How can a small helical protein grip a surface that mixes greasy and charged side chains? It has to cover the former without stranding the latter away from water. Here the target is a histone H1-like repetitive region-containing protein from a Phycisphaerales bacterium, and the design is a 75-residue minibinder. Every structure and binding outcome below is computed, not measured.

Target: MAKKTTTKKPTAKKTTAKKVAAKKTVAKKATAKKSATKKTTTKKKASRKAVAKPKPVKTGKGATPAEIGADVVEMIKAQAGDDAIWKKHFHRNVVSTEGAGVAMSWTGMRALREKSQAWMDDHIVHSLEVDGPYVGATGFGIRYTIDTTTKSTGQRMTMTEVGVYNVKNGKVVAEEFMYRF

Starting binder: NPDAEAAMYARAVRNFLEEGQIEMLAYFLRMKLFRRKMVDAVARMGDRAERDELIRRAAEHPQLRDFAEEVRRKA

Folding the sequences together gives this model.
């Protein structure tokens, strides 16, 4: 038996899945309301005695990347919505950047909100998984796996992307979304 | 500022093509918002020679051919 053929495996679907969900902002979670699958979050906590109750989350100048990143992840899992996350943790002049090798960027909460709304208007989110925060000296990263259908084309895809967030003076001042093709 | 936004989108199309980021450009063009803004920005470029060159370069890629045709119709 010799060799397997070479092949190519197209594997693909044709769609090839360009899986690139542009997560334009930190959480398109708002669009995942429905699929939130019932991760019942809190019930379990209520029954555990494990007990280190979390301290209230700092905001502003004293808040660290670790504290901010942890709260952002919890707010996404709780489906708090992008606007709540931005108001709590983002600088009003935050810059959002996408486009590997070619930067497109948007500055300020209004631009982020418009971009997020336009994305949500054209997508159905079937599921969103969040992994993180991954904390560094100047910020944090979150990995997203999101399964969507684009309304205007009918194309369904699942994509993994990473958001990287820079923190200064207790606020997120920049975000960049990175994709795997 | 609409003029600055249009300049950003035209610059992004040029840079995607120059850097060979064809899959990334095609991805944004599948989203209705970005497609409309990128088509309008390129079609209204004041430098017609650059516009026509961007159209020609986009048409070299199957994934971008519909985009190139739409810009040509609106230019």
């Amino acid at each position: 038996m010799a060799k397997k053929t070479t092949t190519k495996k197209p594997t693909a679907k044709k769609t090839t899945a360009k899986k690139v969900a542009a997560k334009k902002t930190v959480a398109k979670k708002a669009t995942a309301k429905k699929s939130a699958t019932k991760k019942t979050t809190t019930k379990k906590k209520a029954s555990r005695k494990a007990v280190a109750k979390p301290k209230p989350v700092k905001t502003g100048k004293g808040a660290t990347p670790a504290e901010i990143g942890a709260d952002v992840v919890e707010m996404i899992k709780a489906q708090a919505g992008d606007d709540a996350i931005w108001k709590k943790h983002f600088h009003r002049n935050v810059v959002s950047t996408e486009g590997a090798g070619v930067a497109m960027s948007w500055t300020g909460m209004r631009a982020l909100r418009e971009k997020s709304q336009a994305w949500m208007d054209d997508h159905i989110v079937h599921s969103l998984e969040v992994d993180g925060p991954y904390v560094g000296a100047t910020g944090f990263g979150i990995r997203y796996t999101i399964d969507t259908t684009t309304k205007s084309t009918g194309q369904r895809m699942t994509m993994t992307e990473v958001g990287v967030y820079n923190v200064k003076n207790g606020k997120v001042v920049a975000e960049e979304f990175m994709y795997r093709f | 500022n609409p003029d600055a936004e249009a300049a950003m989108y035209a610059r992004a199309v040029r840079n995607f093509l120059e850097e060979g980021q064809i899959e990334m450009l095609a991805y944004f063009l599948r989203m209705k918002l970005f497609r409309r803004k990128m088509v309008d920005a390129v079609a209204r470029m004041g430098d017609r020679a650059e516009r026509d060159e961007l159209i020609r370069r986009a048409a070299e890629h199957p994934q971008l051919r519909d985009f190139a045709e739409e810009v040509r119709r609106k230019a």

Each step makes substitutions in the baseline, the best binder so far.

## Step 1: F28R

Q: Binder Phe28, in helix 2, rests against target Glu98 and Met104. Is the F28R variant predicted to bind worse than the baseline?

A: Yes, worse. No reliable pose emerges. Arginine could pair with glutamate, but probably replaces the ring's nonpolar surface poorly.

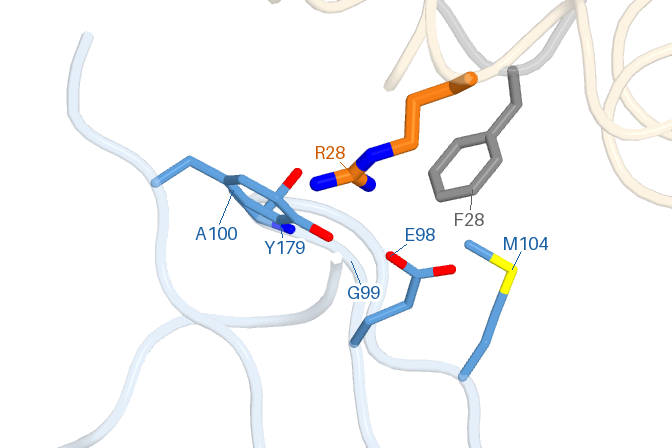
F28R, with the old side chain gray, the new one orange, and target residues including Glu98 and Met104 blue. Here and below, any dashes link polar atoms that lie close in one sampled model; a bond that most other predictions lack is treated as absent in the text.

## Step 2: F28M

Q: Does F28M, replacing that same ring, improve predicted binding?

A: No, it worsens it. The binder's placement is uncertain. Hydrophobicity alone seems insufficient here.

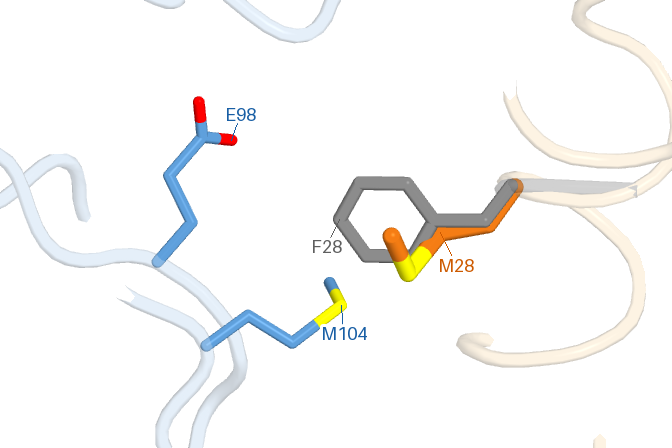
F28M, overlaid on the earlier pose, with target Glu98 and Met104.

## Step 3: F28W

Q: What verdict would you give F28W, again beside target Glu98 and Met104?

A: Very favourable; predicted binding rises sharply, and F28W joins the baseline. Trp28 keeps both partners and adds target Trp106, probably because its larger ring reaches further. Binder Met8 also gains contact with target Ser105, and binder Phe34 with target Ala118.

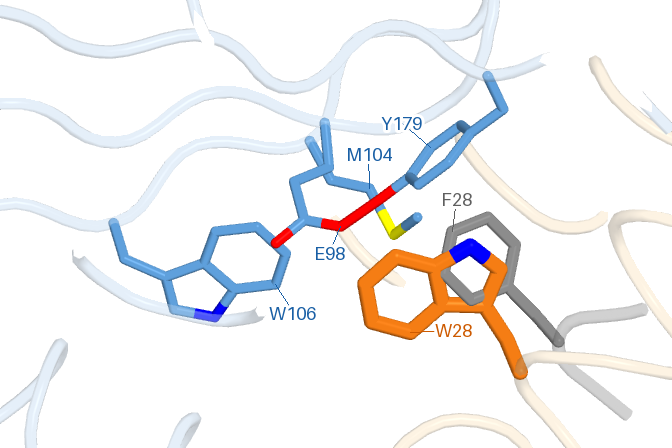
F28W with target Glu98, Met104, Trp106 and Tyr179.

## Step 4: R30K

Q: Binder Arg30, in helix 2, grazes target Asp122, Thr150, Ser152 and Thr153. Following R30K, how does predicted binding compare with the baseline?

A: It is far worse. The binder shifts, with Lys30 touching target Thr153 and hydrogen-bonding to target Gln155. Since the charge is unchanged, arginine's broad guanidinium group may be what matters.

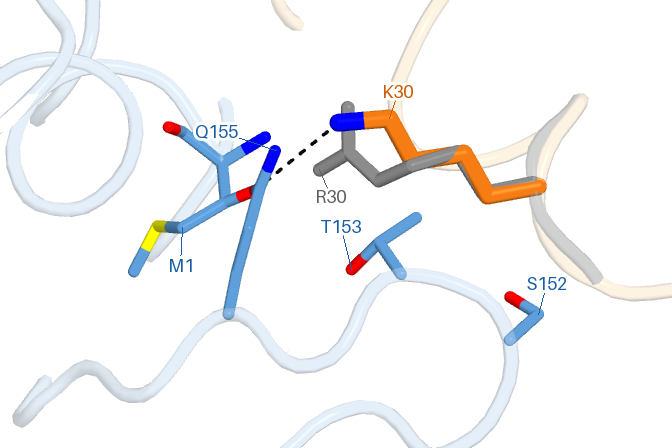
R30K, with the old binder overlaid on the new pose, and target Ser152, Thr153 and Gln155.

## Step 5: A12S and F34E

Q: Binder Ala12 (helix 1) touches target Met104, while binder Phe34 (helix 3) meets target Trp106, Lys115 and Ala118. Is the variant with A12S and F34E expected to bind worse?

A: Yes, far worse. It has no dependable pose. Both substitutions put polar groups at nonpolar contacts, so either could be responsible.

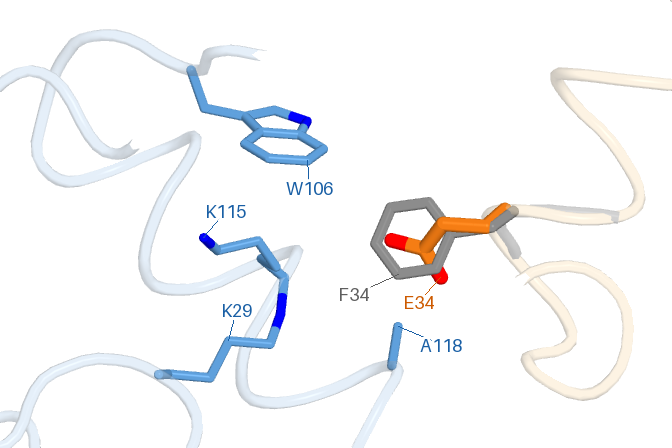
F34E, overlaid on the earlier pose, with target Trp106, Lys115 and Ala118.

## Step 6: L33A

Q: Binder Leu33, in helix 3, lies against target Ala118. Does L33A make a better binder?

A: No, it is predicted to make a worse one. Ala33 only brushes that partner. Binder Tyr27 loses its hydrogen bond to target Trp119, and binder Met31 and Phe34 lose their packing with target Trp119 and Trp106 respectively, although binder Met8 gains the latter. Leucine's bulk may help seat its neighbours.

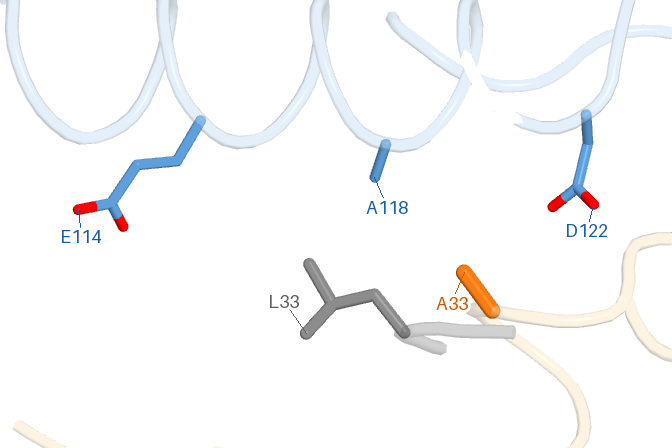
L33A with target Glu114, Ala118 and Asp122.

## Step 7: M31H

Q: Binder Met31, in a loop, nestles against target Trp119, Asp122 and His123. What is your verdict on M31H?

A: Very unfavourable; modelled binding falls steeply. The complex is poorly defined. A rigid, polar ring probably cannot fit where a flexible thioether does.

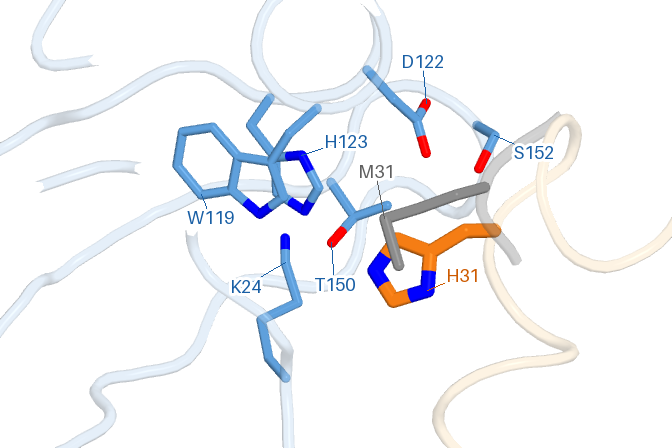
M31H with target Trp119, Asp122 and His123.

## Step 8: R11N

Q: Binder Arg11, in helix 1, skims target Ala103. After R11N, how does the binder compare with the baseline?

A: It is predicted to bind comparably, so the baseline stays. The pose moves, and Asn11 finds no lasting partner, suggesting that the original contact contributes little.

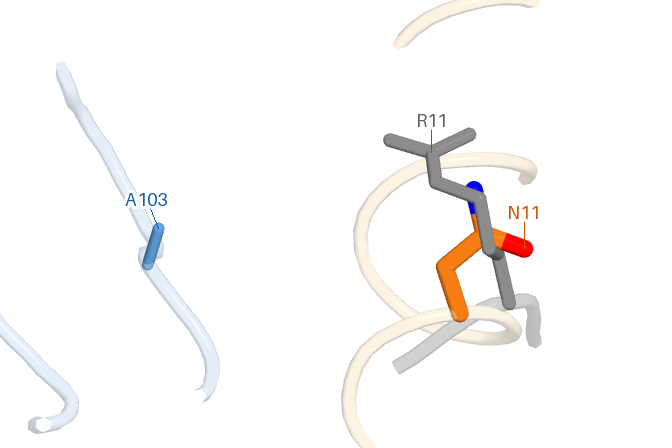
R11N with target Ala103.

## Step 9: F34G

Q: F34G removes the binder ring that meets target Trp106, Lys115 and Ala118. Is predicted binding worse?

A: Yes, much worse. No clear binding position emerges. Glycine presumably leaves this patch uncovered and may also loosen helix 3.

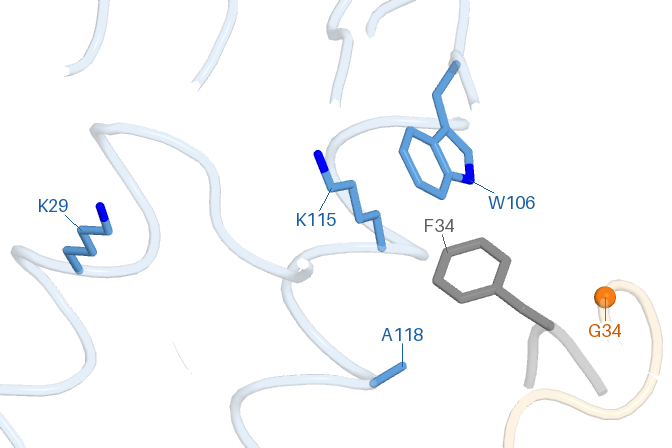
F34G with target Trp106, Lys115 and Ala118.

## Step 10: F34L

Q: Does F34L, which offers the same patch an aliphatic side chain, improve the binder?

A: No, computed binding is far worse. The pose is again unreliable. Leucine is hydrophobic and suits helices, so phenylalanine's size or flat aromatic face seems important.

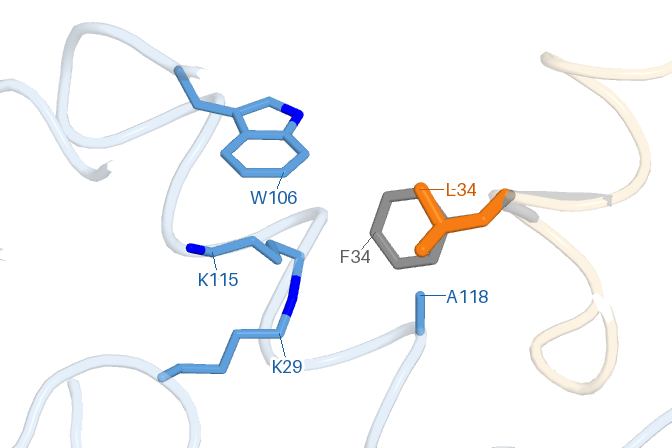
F34L, overlaid on the earlier pose, with target Trp106, Lys115 and Ala118.

## Step 11: R30W

Q: Binder Arg30 lightly contacts the polar patch around target Asp122 and Thr153. How would you judge R30W?

A: Very unfavourable; predicted binding drops greatly. The binder cannot be placed with confidence. Neither tryptophan's flat bulk nor lysine's charge replaces arginine, perhaps because shape and charge are needed together.

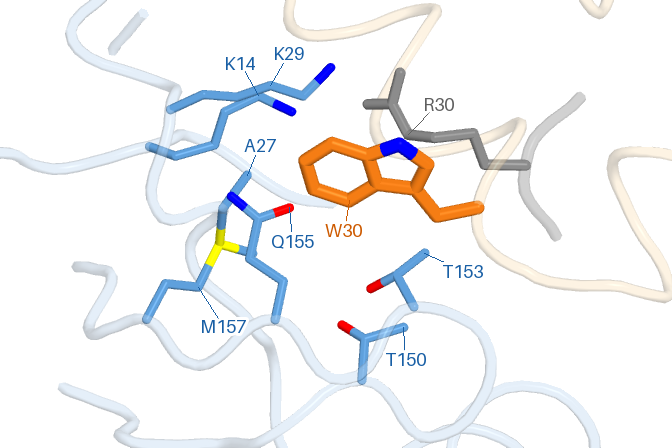
R30W with target Thr150, Thr153, Gln155 and Met157.

## Step 12: W28F and R48E

Q: Binder Trp28 touches target Glu98, Met104 and Trp106, while binder Arg48 (helix 4) has no stable target partner. Following W28F and R48E, how does binding compare with the baseline?

A: It is predicted to be far worse, with no trustworthy pose. Undoing step 3 is the likely cause, though the charge reversal may contribute.

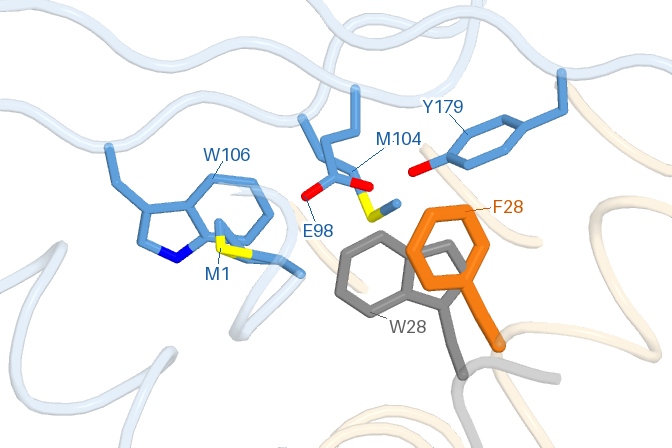
W28F with target Glu98, Met104, Trp106 and Tyr179.

## Step 13: Y27S

Q: Binder Tyr27, in helix 2, hydrogen-bonds to target Trp119 and leans on target Met159. Is the Y27S variant expected to bind worse?

A: No, predicted binding is better, and Y27S joins the baseline. Ser27 makes no persistent target contact, and the binder repositions. The lost contacts do not explain the gain; removing bulk may let other residues settle better.

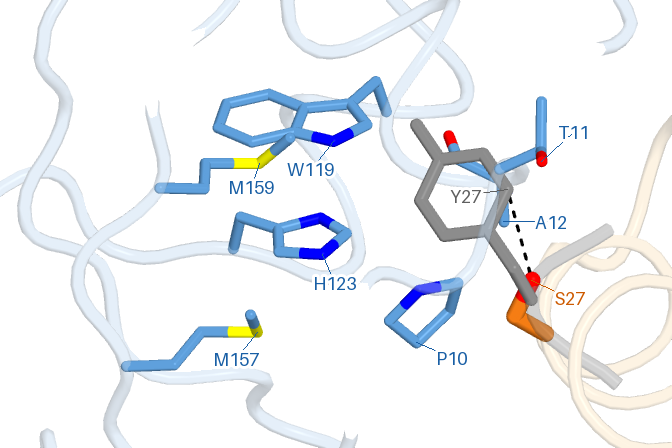
Y27S with target Trp119, His123, Met157 and Met159.

## Step 14: E19L and D40S

Q: Binder Glu19 (helix 1) brushes target Ala100, Gly101 and Val102, while binder Asp40 (helix 3) has no consistent target contact. Do E19L and D40S make a better binder?

A: Yes, in the prediction, and both are carried forward. Leu19 just reaches target Gly101 and Val102, and Ser40 stays unengaged. The pose changes, and binder Tyr9 stops packing against target Met104. Removing charge beside a nonpolar loop might help, but neither substitution is tested alone.

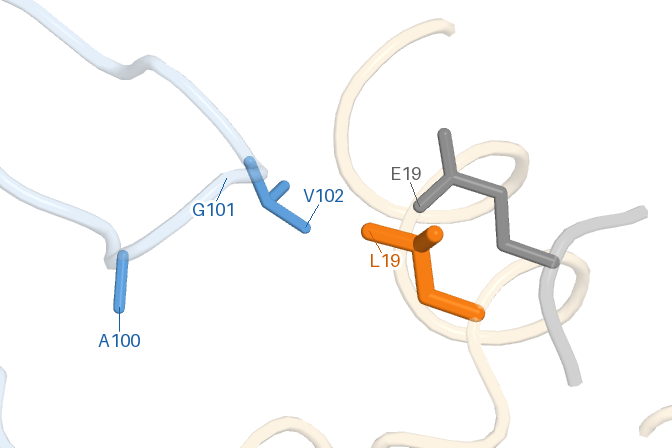
E19L with target Ala100, Gly101 and Val102.

## Step 15: F16W and L19P

Q: In binder helix 1, Phe16 covers target Val102 and Met104, and Leu19 grazes target Gly101 and Val102. What verdict would you give F16W with L19P?

A: Very unfavourable; modelled binding falls sharply. In a shifted pose, Trp16 keeps both partners and adds target Gly99, while Pro19 disengages. Binder Tyr9 regains target Met104, but binder Gln21 loses its hydrogen bond to the backbone of target Ala100. Proline may distort the helix, though the larger ring could also be responsible.

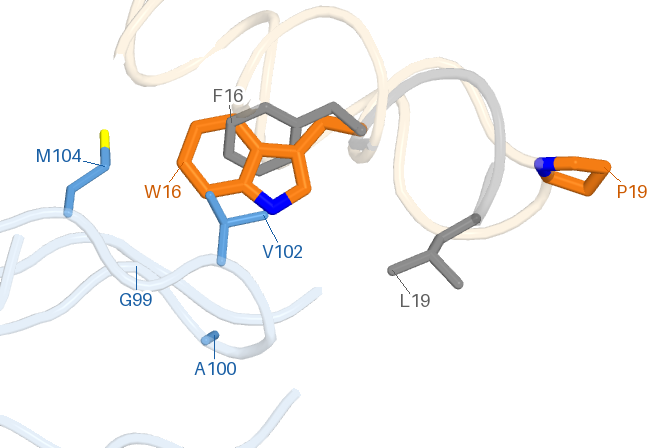
F16W and L19P, with the old binder overlaid on the new pose, and target Gly99, Ala100, Val102 and Met104.

## What this target wants

The best design comes from step 14 and carries E19L, Y27S, F28W and D40S. It is predicted to bind far better than the starting binder, through a confidently modelled interface.

Final binder: NPDAEAAMYARAVRNFLELGQIEMLASWLRMKLFRRKMVSAVARMGDRAERDELIRRAAEHPQLRDFAEEVRRKA

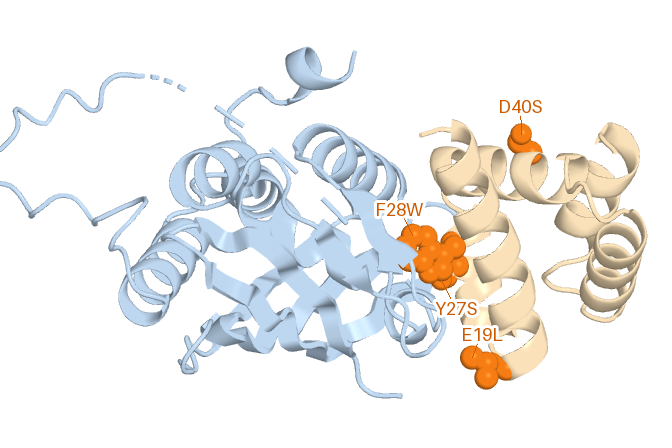
The final complex, with the target pale blue, the binder pale orange, and side chains that differ from the start as orange spheres.

The predictions favour two aromatic anchors on the binder: tryptophan at 28, spanning target Glu98, Met104 and Trp106, and phenylalanine at 34, against target Trp106, Lys115 and Ala118. Around them, they prefer flexible Met31 on target Trp119, bulky Leu33 on target Glu114 and Ala118, and Arg30 beside target Thr153.

Binder Met8, Ala12, Asn15 and Phe16 cover the target stretch from Val102 to Ser105, and binder Met24 meets target Tyr179. Binder Tyr9 and Gln21 hydrogen-bond to target Trp106 and the Ala100 backbone, respectively. None of these positions is tested alone.

The predictions argue against shrinking the anchors, making the hydrophobic contacts polar, or assuming that conservative swaps such as R30K and F34L are harmless. Proline in helix 1 is suspect too. More contact is not always favoured: at binder position 27, a small serine is predicted to serve better than a tyrosine that touches the target.